The target is a peptidase from a Gammaproteobacteria bacterium. Its binding site combines hydrophobic strand residues, a strand edge open to backbone hydrogen bonds, and a positively charged stretch running from a loop into a helix.

Target sequence: MSEIKKISINQIGTSDNSGENCSASEPFALRVLDSSMSPEFEVDHIIIIDPSITPKTGDYVLYETNNSLILREIKITDKIVLKALNSSFKELTIEDTTSVLGVVTQRSGKRRKFHKKYN

Starting minibinder, 82 residues: EEIWEDEDGDKHLVKIEKGEENGRKVYRVEISRDGRPLRVIFRNYSLKEVEEMIMPLIYIGKYSNYSKLLLNINPKDKRILQ

Predicted structure:
Amino acid sequence: MSEIKKISINQIGTSDNSGENCSASEPFALRVLDSSMSPEFEVDHIIIIDPSITPKTGDYVLYETNNSLILREIKITDKIVLKALNSSFKELTIEDTTSVLGVVTQRSGKRRKFHKKYN
Amino acid sequence: EEIWEDEDGDKHLVKIEKGEENGRKVYRVEISRDGRPLRVIFRNYSLKEVEEMIMPLIYIGKYSNYSKLLLNINPKDKRILQ
Repeated sequence: MSEIKKISINQIGTSDNSGENCSASEPFALRVLDSSMSPEFEVDHIIIIDPSITPKTGDYVLYETNNSLILREIKITDKIVLKALNSSFKELTIEDTTSVLGVVTQRSGKRRKFHKKYN
Repeated sequence: EEIWEDEDGDKHLVKIEKGEENGRKVYRVEISRDGRPLRVIFRNYSLKEVEEMIMPLIYIGKYSNYSKLLLNINPKDKRILQ
């Protein structure tokens, strides 16, 4: 399984070397490393995650489990389901959205046609 | 510093600087169009990988107003802010 990686930038917070939590809600980028959301999100697409957005049914969310990051479509009814668009990957039922790190707002790739905004 | 051209013919000034964060190698990338910079930090990427991501980031910068972004390459790194 591929992994999603993130670069931390503690030194560019609102004050020098004291930005421990001050940038926690800022959008960040990830490179897609697996096929779990193919064909919508392909390996080496870049996605933008906005932690300030409350997830709603149909959103694509970044979810943390066991120190791994996974990308899924969320469905919120009487229970909360995280579905992979690639049927070879298992869906998850979760109890709450505490471990949802944010909602995908953009996708990009090496060609202009791969750029897409999500509400 | 280099000029990168996108598929629409628009030109972007790309500056890649090698740096260090907590004893680890990073690349700091600045992509500017019309004097509007987008700053991206890459941790634990090779220079080749950074260069491969420039075009996706050009399009992000073109269609959004972000001034900085983190590019996540390791799930554990997201914990620094928590």

All structures and binding effects here come from computation, not measurement. Target residues are labelled as such; all others belong to the binder.

At the start, the binder's first helix lays M53, P56 and I60 across a patch formed by target I46, I48 and S108. Its fifth strand pairs with target A29 through the L70 backbone, while E7 and D8 form salt bridges with target R111 and R112. Each trial modifies the parent sequence, meaning the best design so far.

## Trial 1: P56G/N74Y

P56G/N74Y leaves predicted affinity about the same and is not kept. In the first helix, glycine loses proline's packing but retains the backbone hydrogen bond to target S108 and adds one to target G109. Loop residue 74, previously marginal, now lies against target I9, L30 and L69, while the binder's L70 loses its strand pairing. Gains and losses may cancel.

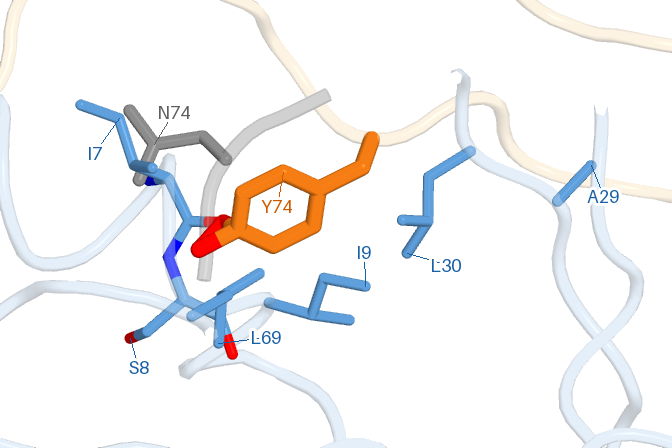
N74Y near target I9, L30 and L69, with the old binder overlaid on the new pose, the old side chain gray, the new one orange and target residues blue. In every panel, a dashed line is a polar contact in that particular model; a bond that most other predictions lack is treated as absent in the text.

## Trial 2: N72E/R79L

With N72E/R79L, the modelled interaction is essentially unchanged, so the parent sequence stays. In the second helix, residue 79 trades a salt bridge with target E64 for hydrophobic packing against target V32, L69 and I70, perhaps an even exchange. Loop residue 72 remains peripheral.

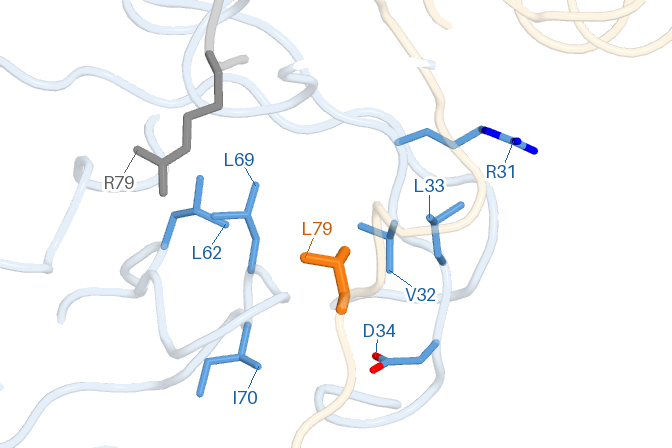
R79L near target V32, L69 and I70, with the old binder overlaid on the new pose.

## Trial 3: M55Y/R79Y

M55Y/R79Y is expected neither to help nor to hurt, and is set aside. Y55 rests on target K110 as methionine does. Residue 79 leaves target E64 for target K6, I7 and S8, again suggesting that its salt bridge is replaceable.

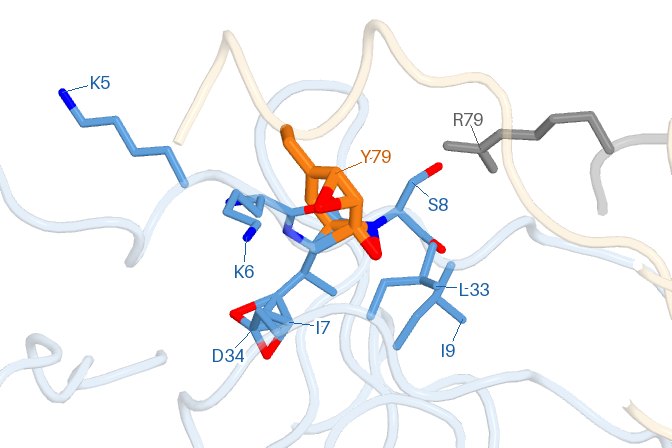
R79Y near target K6, I7 and S8, with the old binder overlaid.

## Trial 4: Y63D/L70K

Y63D/L70K is expected to reduce affinity and is dropped. In the first helix, the short aspartate stays by target H115 and K117 but loses tyrosine's contact with target R112. K70 no longer pairs with target A29. Either loss could matter.

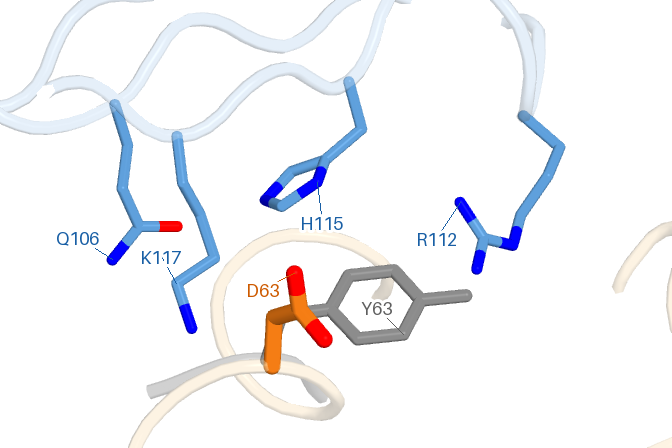
Y63D beside target R112, H115 and K117.

## Trial 5: P56N/Y66T/P75N

The modelled interface deteriorates with P56N/Y66T/P75N, and the parent sequence stands. N56 only grazes the patch that proline covers, loop residue 66 loses target P27 and I48, and residue 75 in the second helix loses target L69. The binder sits differently, plausibly because small polar groups replace nonpolar packing surfaces.

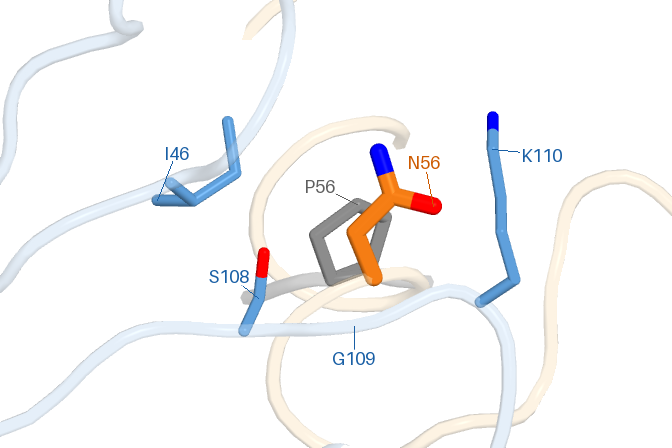
P56N beside target I46, S108, G109 and K110.

## Trial 6: E21L/Y63N/N72D

E21L/Y63N/N72D is expected to enhance affinity and becomes the parent sequence. N63 gives up target R112 but preserves packing against target H115 and the backbone hydrogen bond to target K117. Residues 21 and 72 have little contact before or after. The contacts do not explain the gain.

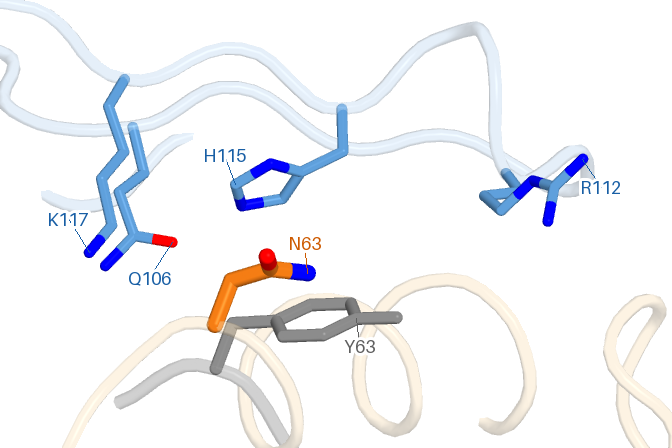
Y63N beside target R112, H115 and K117.

## Trial 7: E1Q/L70F/K78L

With E1Q/L70F/K78L, the modelled interaction gets stronger, and all three substitutions carry forward. F70 keeps the strand pairing with target A29 and adds packing against target I12 and C22. Residue 1 stays off the target, and residue 78, by now disengaged as lysine, only brushes it as leucine. The aromatic ring is the likeliest contributor, though it is not tested alone.

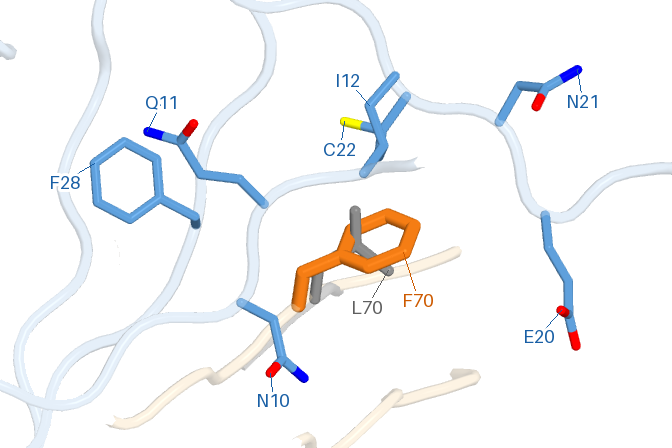
L70F among target I12, E20, N21 and C22.

## Trial 8: N63Y/F70I/L78K

N63Y/F70I/L78K is expected to hurt and is discarded. Residue 63 keeps its contacts and residue 78 remains marginal, but I70 loses both the ring's packing and the hydrogen bond to target A29 as the binder takes a different pose. Hydrophobicity alone seems insufficient at position 70.

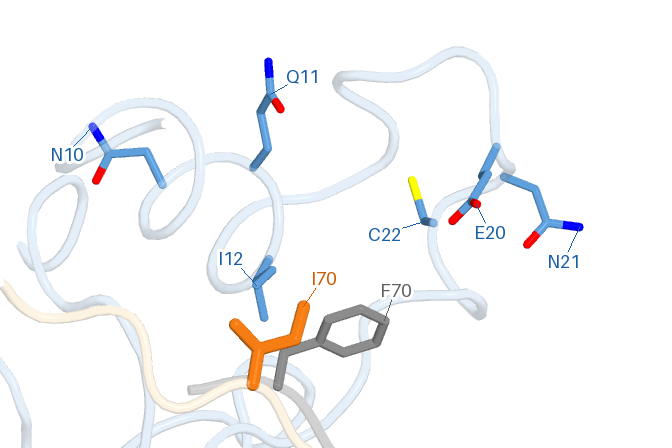
F70I near target I12, E20, N21 and C22.

## Trial 9: E7Y/Y59R/P75I

E7Y/Y59R/P75I is expected to reduce affinity sharply and is not kept. The binder cannot be placed reliably, so only the old contacts offer clues. E7Y removes the charge that pairs with target R111, and Y59R puts a positive charge where tyrosine lies against target R111, R112 and H115, possibly causing repulsion. P75I also alters a contact with target I9 and L69.

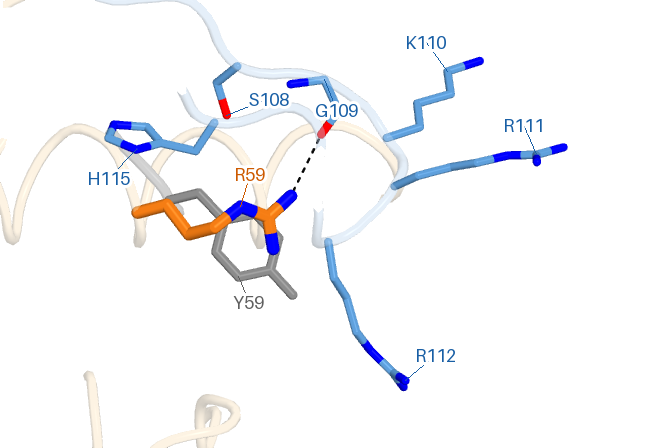
Y59R with target K110, R111, R112 and H115.

## Trial 10: P56I/D72G/Q82M

The modelled interaction gets much weaker with P56I/D72G/Q82M, leaving the parent sequence in place. I56 reproduces proline's contacts, residue 72 stays off the target, and terminal residue 82 loses target I12. This hardly explains so large a drop; altered backbone preferences at 56 and 72 may contribute.

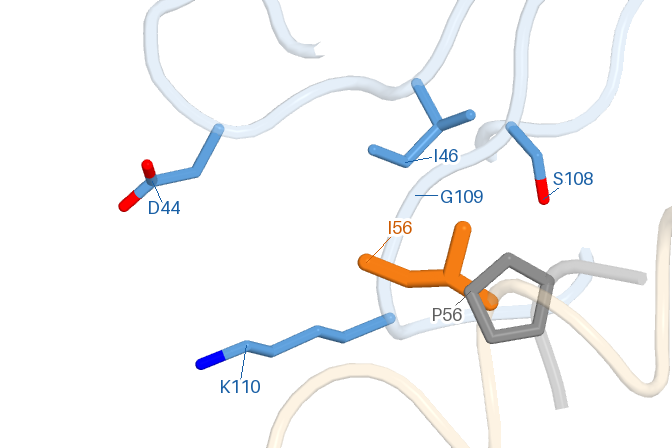
P56I beside target I46, S108, G109 and K110.

## Trial 11: L21I/I41L/Y45V

L21I/I41L/Y45V is expected to hurt and is dropped. In the fourth strand, residue 41 loses its packing against target E20, while residues 21 and 45 lose faint contacts. P75 also leaves target L69, suggesting that changes at the rim can disturb packing elsewhere.

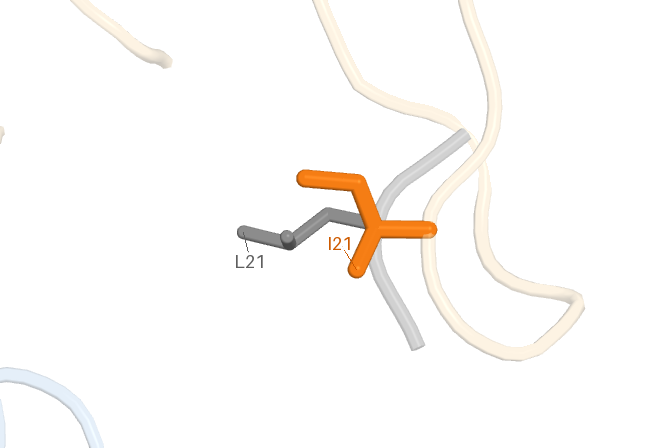
L21I with the old binder overlaid and no target residue close enough to draw.

## Trial 12: G61H/I73P

The modelled interface improves with G61H/I73P, which becomes the parent sequence. Residue 61 makes no lasting contact either way, and P73 only skims target L30 and L69. Farther along, however, R79 gains target A24, and Q82 packs against target C22 and hydrogen-bonds to the target A24 backbone. Proline may stiffen its loop and position this tail, though histidine could also stabilize the first helix relative to glycine.

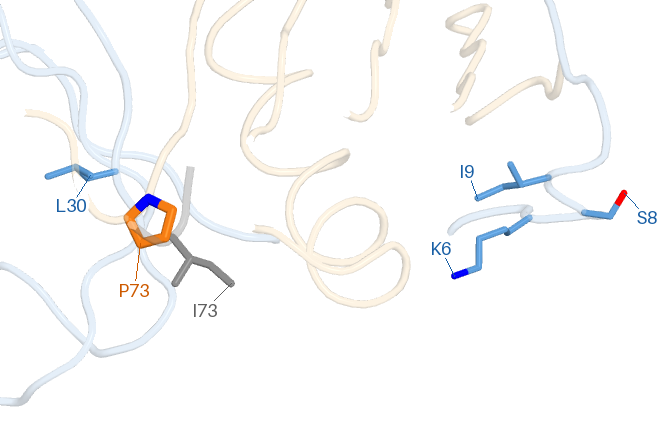
I73P near target K6, S8, I9 and L30.

## Trial 13: E7D/E52D/P56T

E7D/E52D/P56T is expected to hurt greatly and is not adopted. D7 retains the salt bridge with target R111, and residue 52 remains peripheral. T56 exchanges packing on target K110 for hydrogen bonds to the target G109 and K110 backbone. The cost may lie elsewhere: as the binder shifts, R28 and K68 lose salt bridges with target E20 and E26, respectively.

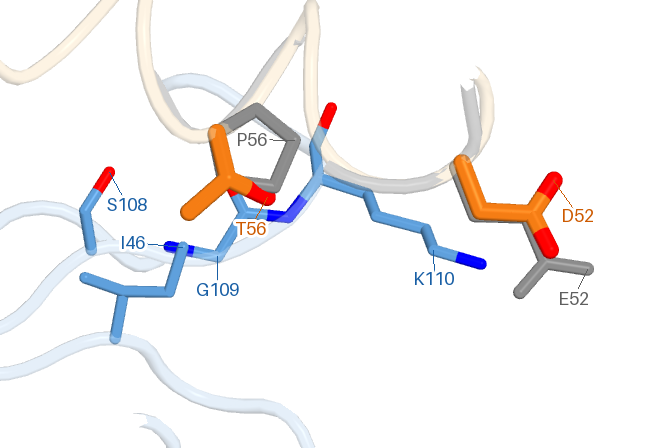
P56T and E52D near target I46, S108, G109 and K110, with the old binder overlaid.

## Trial 14: L69I/R79H/Q82L

With L69I/R79H/Q82L, the modelled interaction gets weaker, so the parent sequence remains. In the fifth strand, I69 only grazes target I48, which leucine packs against. H79 leaves target A24, and L82 loses glutamine's packing and hydrogen bond along target C22 to A24. Leucine has no side-chain amide to offer that loop's backbone, which may be part of the cost.

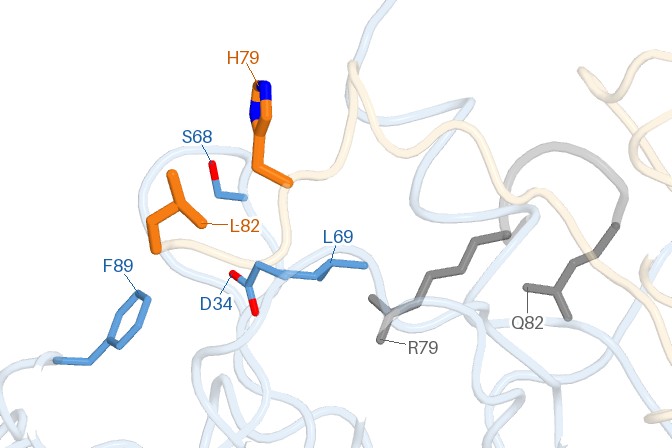
Q82L and R79H near target D34, S68, L69 and F89, with the old binder overlaid.

## Trial 15: K68Y/F70M/P75V

K68Y/F70M/P75V is expected to reduce affinity and is set aside. Y68 reaches target I12 but forfeits lysine's salt bridge with target E26 and hydrogen bond to target N21. M70 loses the strand pairing and the packing along target E20 to C22. V75 retains only a trace of proline's contact with target F28, L30 and L69. All three may contribute.

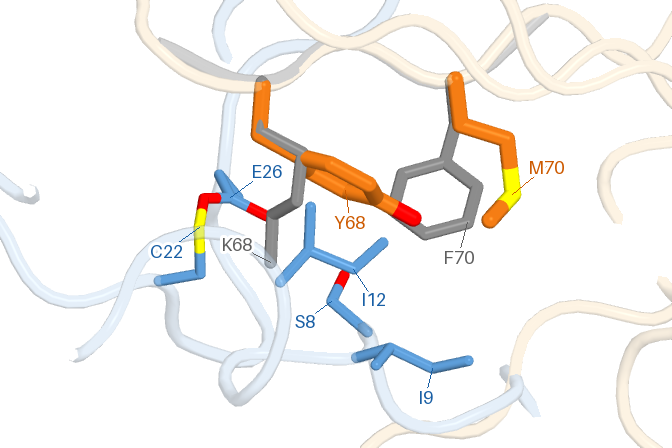
F70M and K68Y near target I12, C22 and E26, with the old binder overlaid.

## Trial 16: E2D/I60Y

The modelled interface deteriorates severely with E2D/I60Y, which is discarded. Residue 2 stays off the target. I60 fits against target I46, I48 and S108, whereas tyrosine meets target I48 and Q106, and salt bridges to target E20 and R31 disappear. The ring is probably too bulky here and displaces the helix.

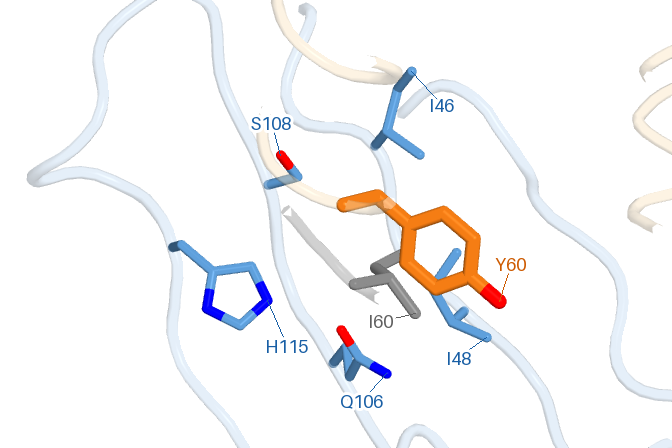
I60Y among target I46, I48, Q106 and S108.

## Trial 17: E51F/P73V

E51F/P73V is expected to hurt and is not kept. Neither new residue touches the target consistently, yet R79 loses target A24 and Q82 loses target C22 and S23. This mirrors trial 12 and supports an indirect role for P73, although an effect of E51F cannot be excluded.

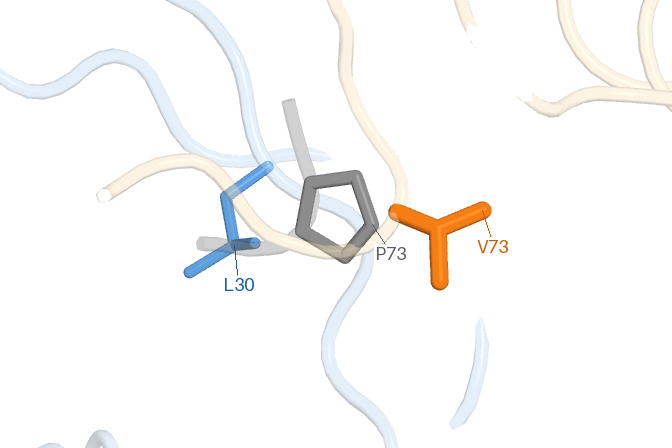
P73V near target L30.

## What the predictions favor

The best design comes from trial 12 and carries E1Q/E21L/G61H/Y63N/L70F/N72D/I73P/K78L. It is expected to bind far more strongly than the start, and its interface is predicted with confidence.

Final sequence: QEIWEDEDGDKHLVKIEKGELNGRKVYRVEISRDGRPLRVIFRNYSLKEVEEMIMPLIYIHKNSNYSKLFLDPNPKDLRILQ

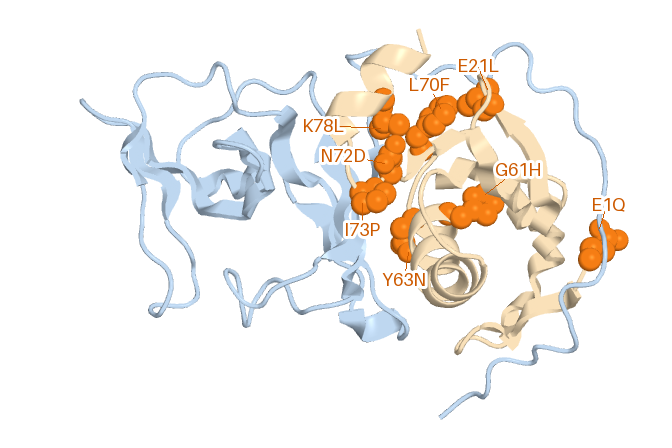
The final complex, with the target pale blue, the binder pale orange and side chains that differ from the start as orange spheres.

Because substitutions always come in groups, preferences at single positions are inferences. In the first helix, the predictions favor compact nonpolar P56 and I60 against the patch around target I46, with Y59 and N63 beside target H115. Along the fifth strand, they favor L69 against target I48 and aromatic F70, which packs on target E20 to C22 while its backbone pairs with target A29.

Around this core, they favor complementary charges: acidic residues 7 and 8 facing target R111 and R112, and basic residues 28 and 68 facing target E20 and E26. Prolines at 73 and 75 and a hydrogen-bonding Q82 appear to seat the tail. They disfavor a bulky ring at 60, β-branched residues at 56, nonaromatic replacements at 70, and added positive charge facing the target's basic stretch.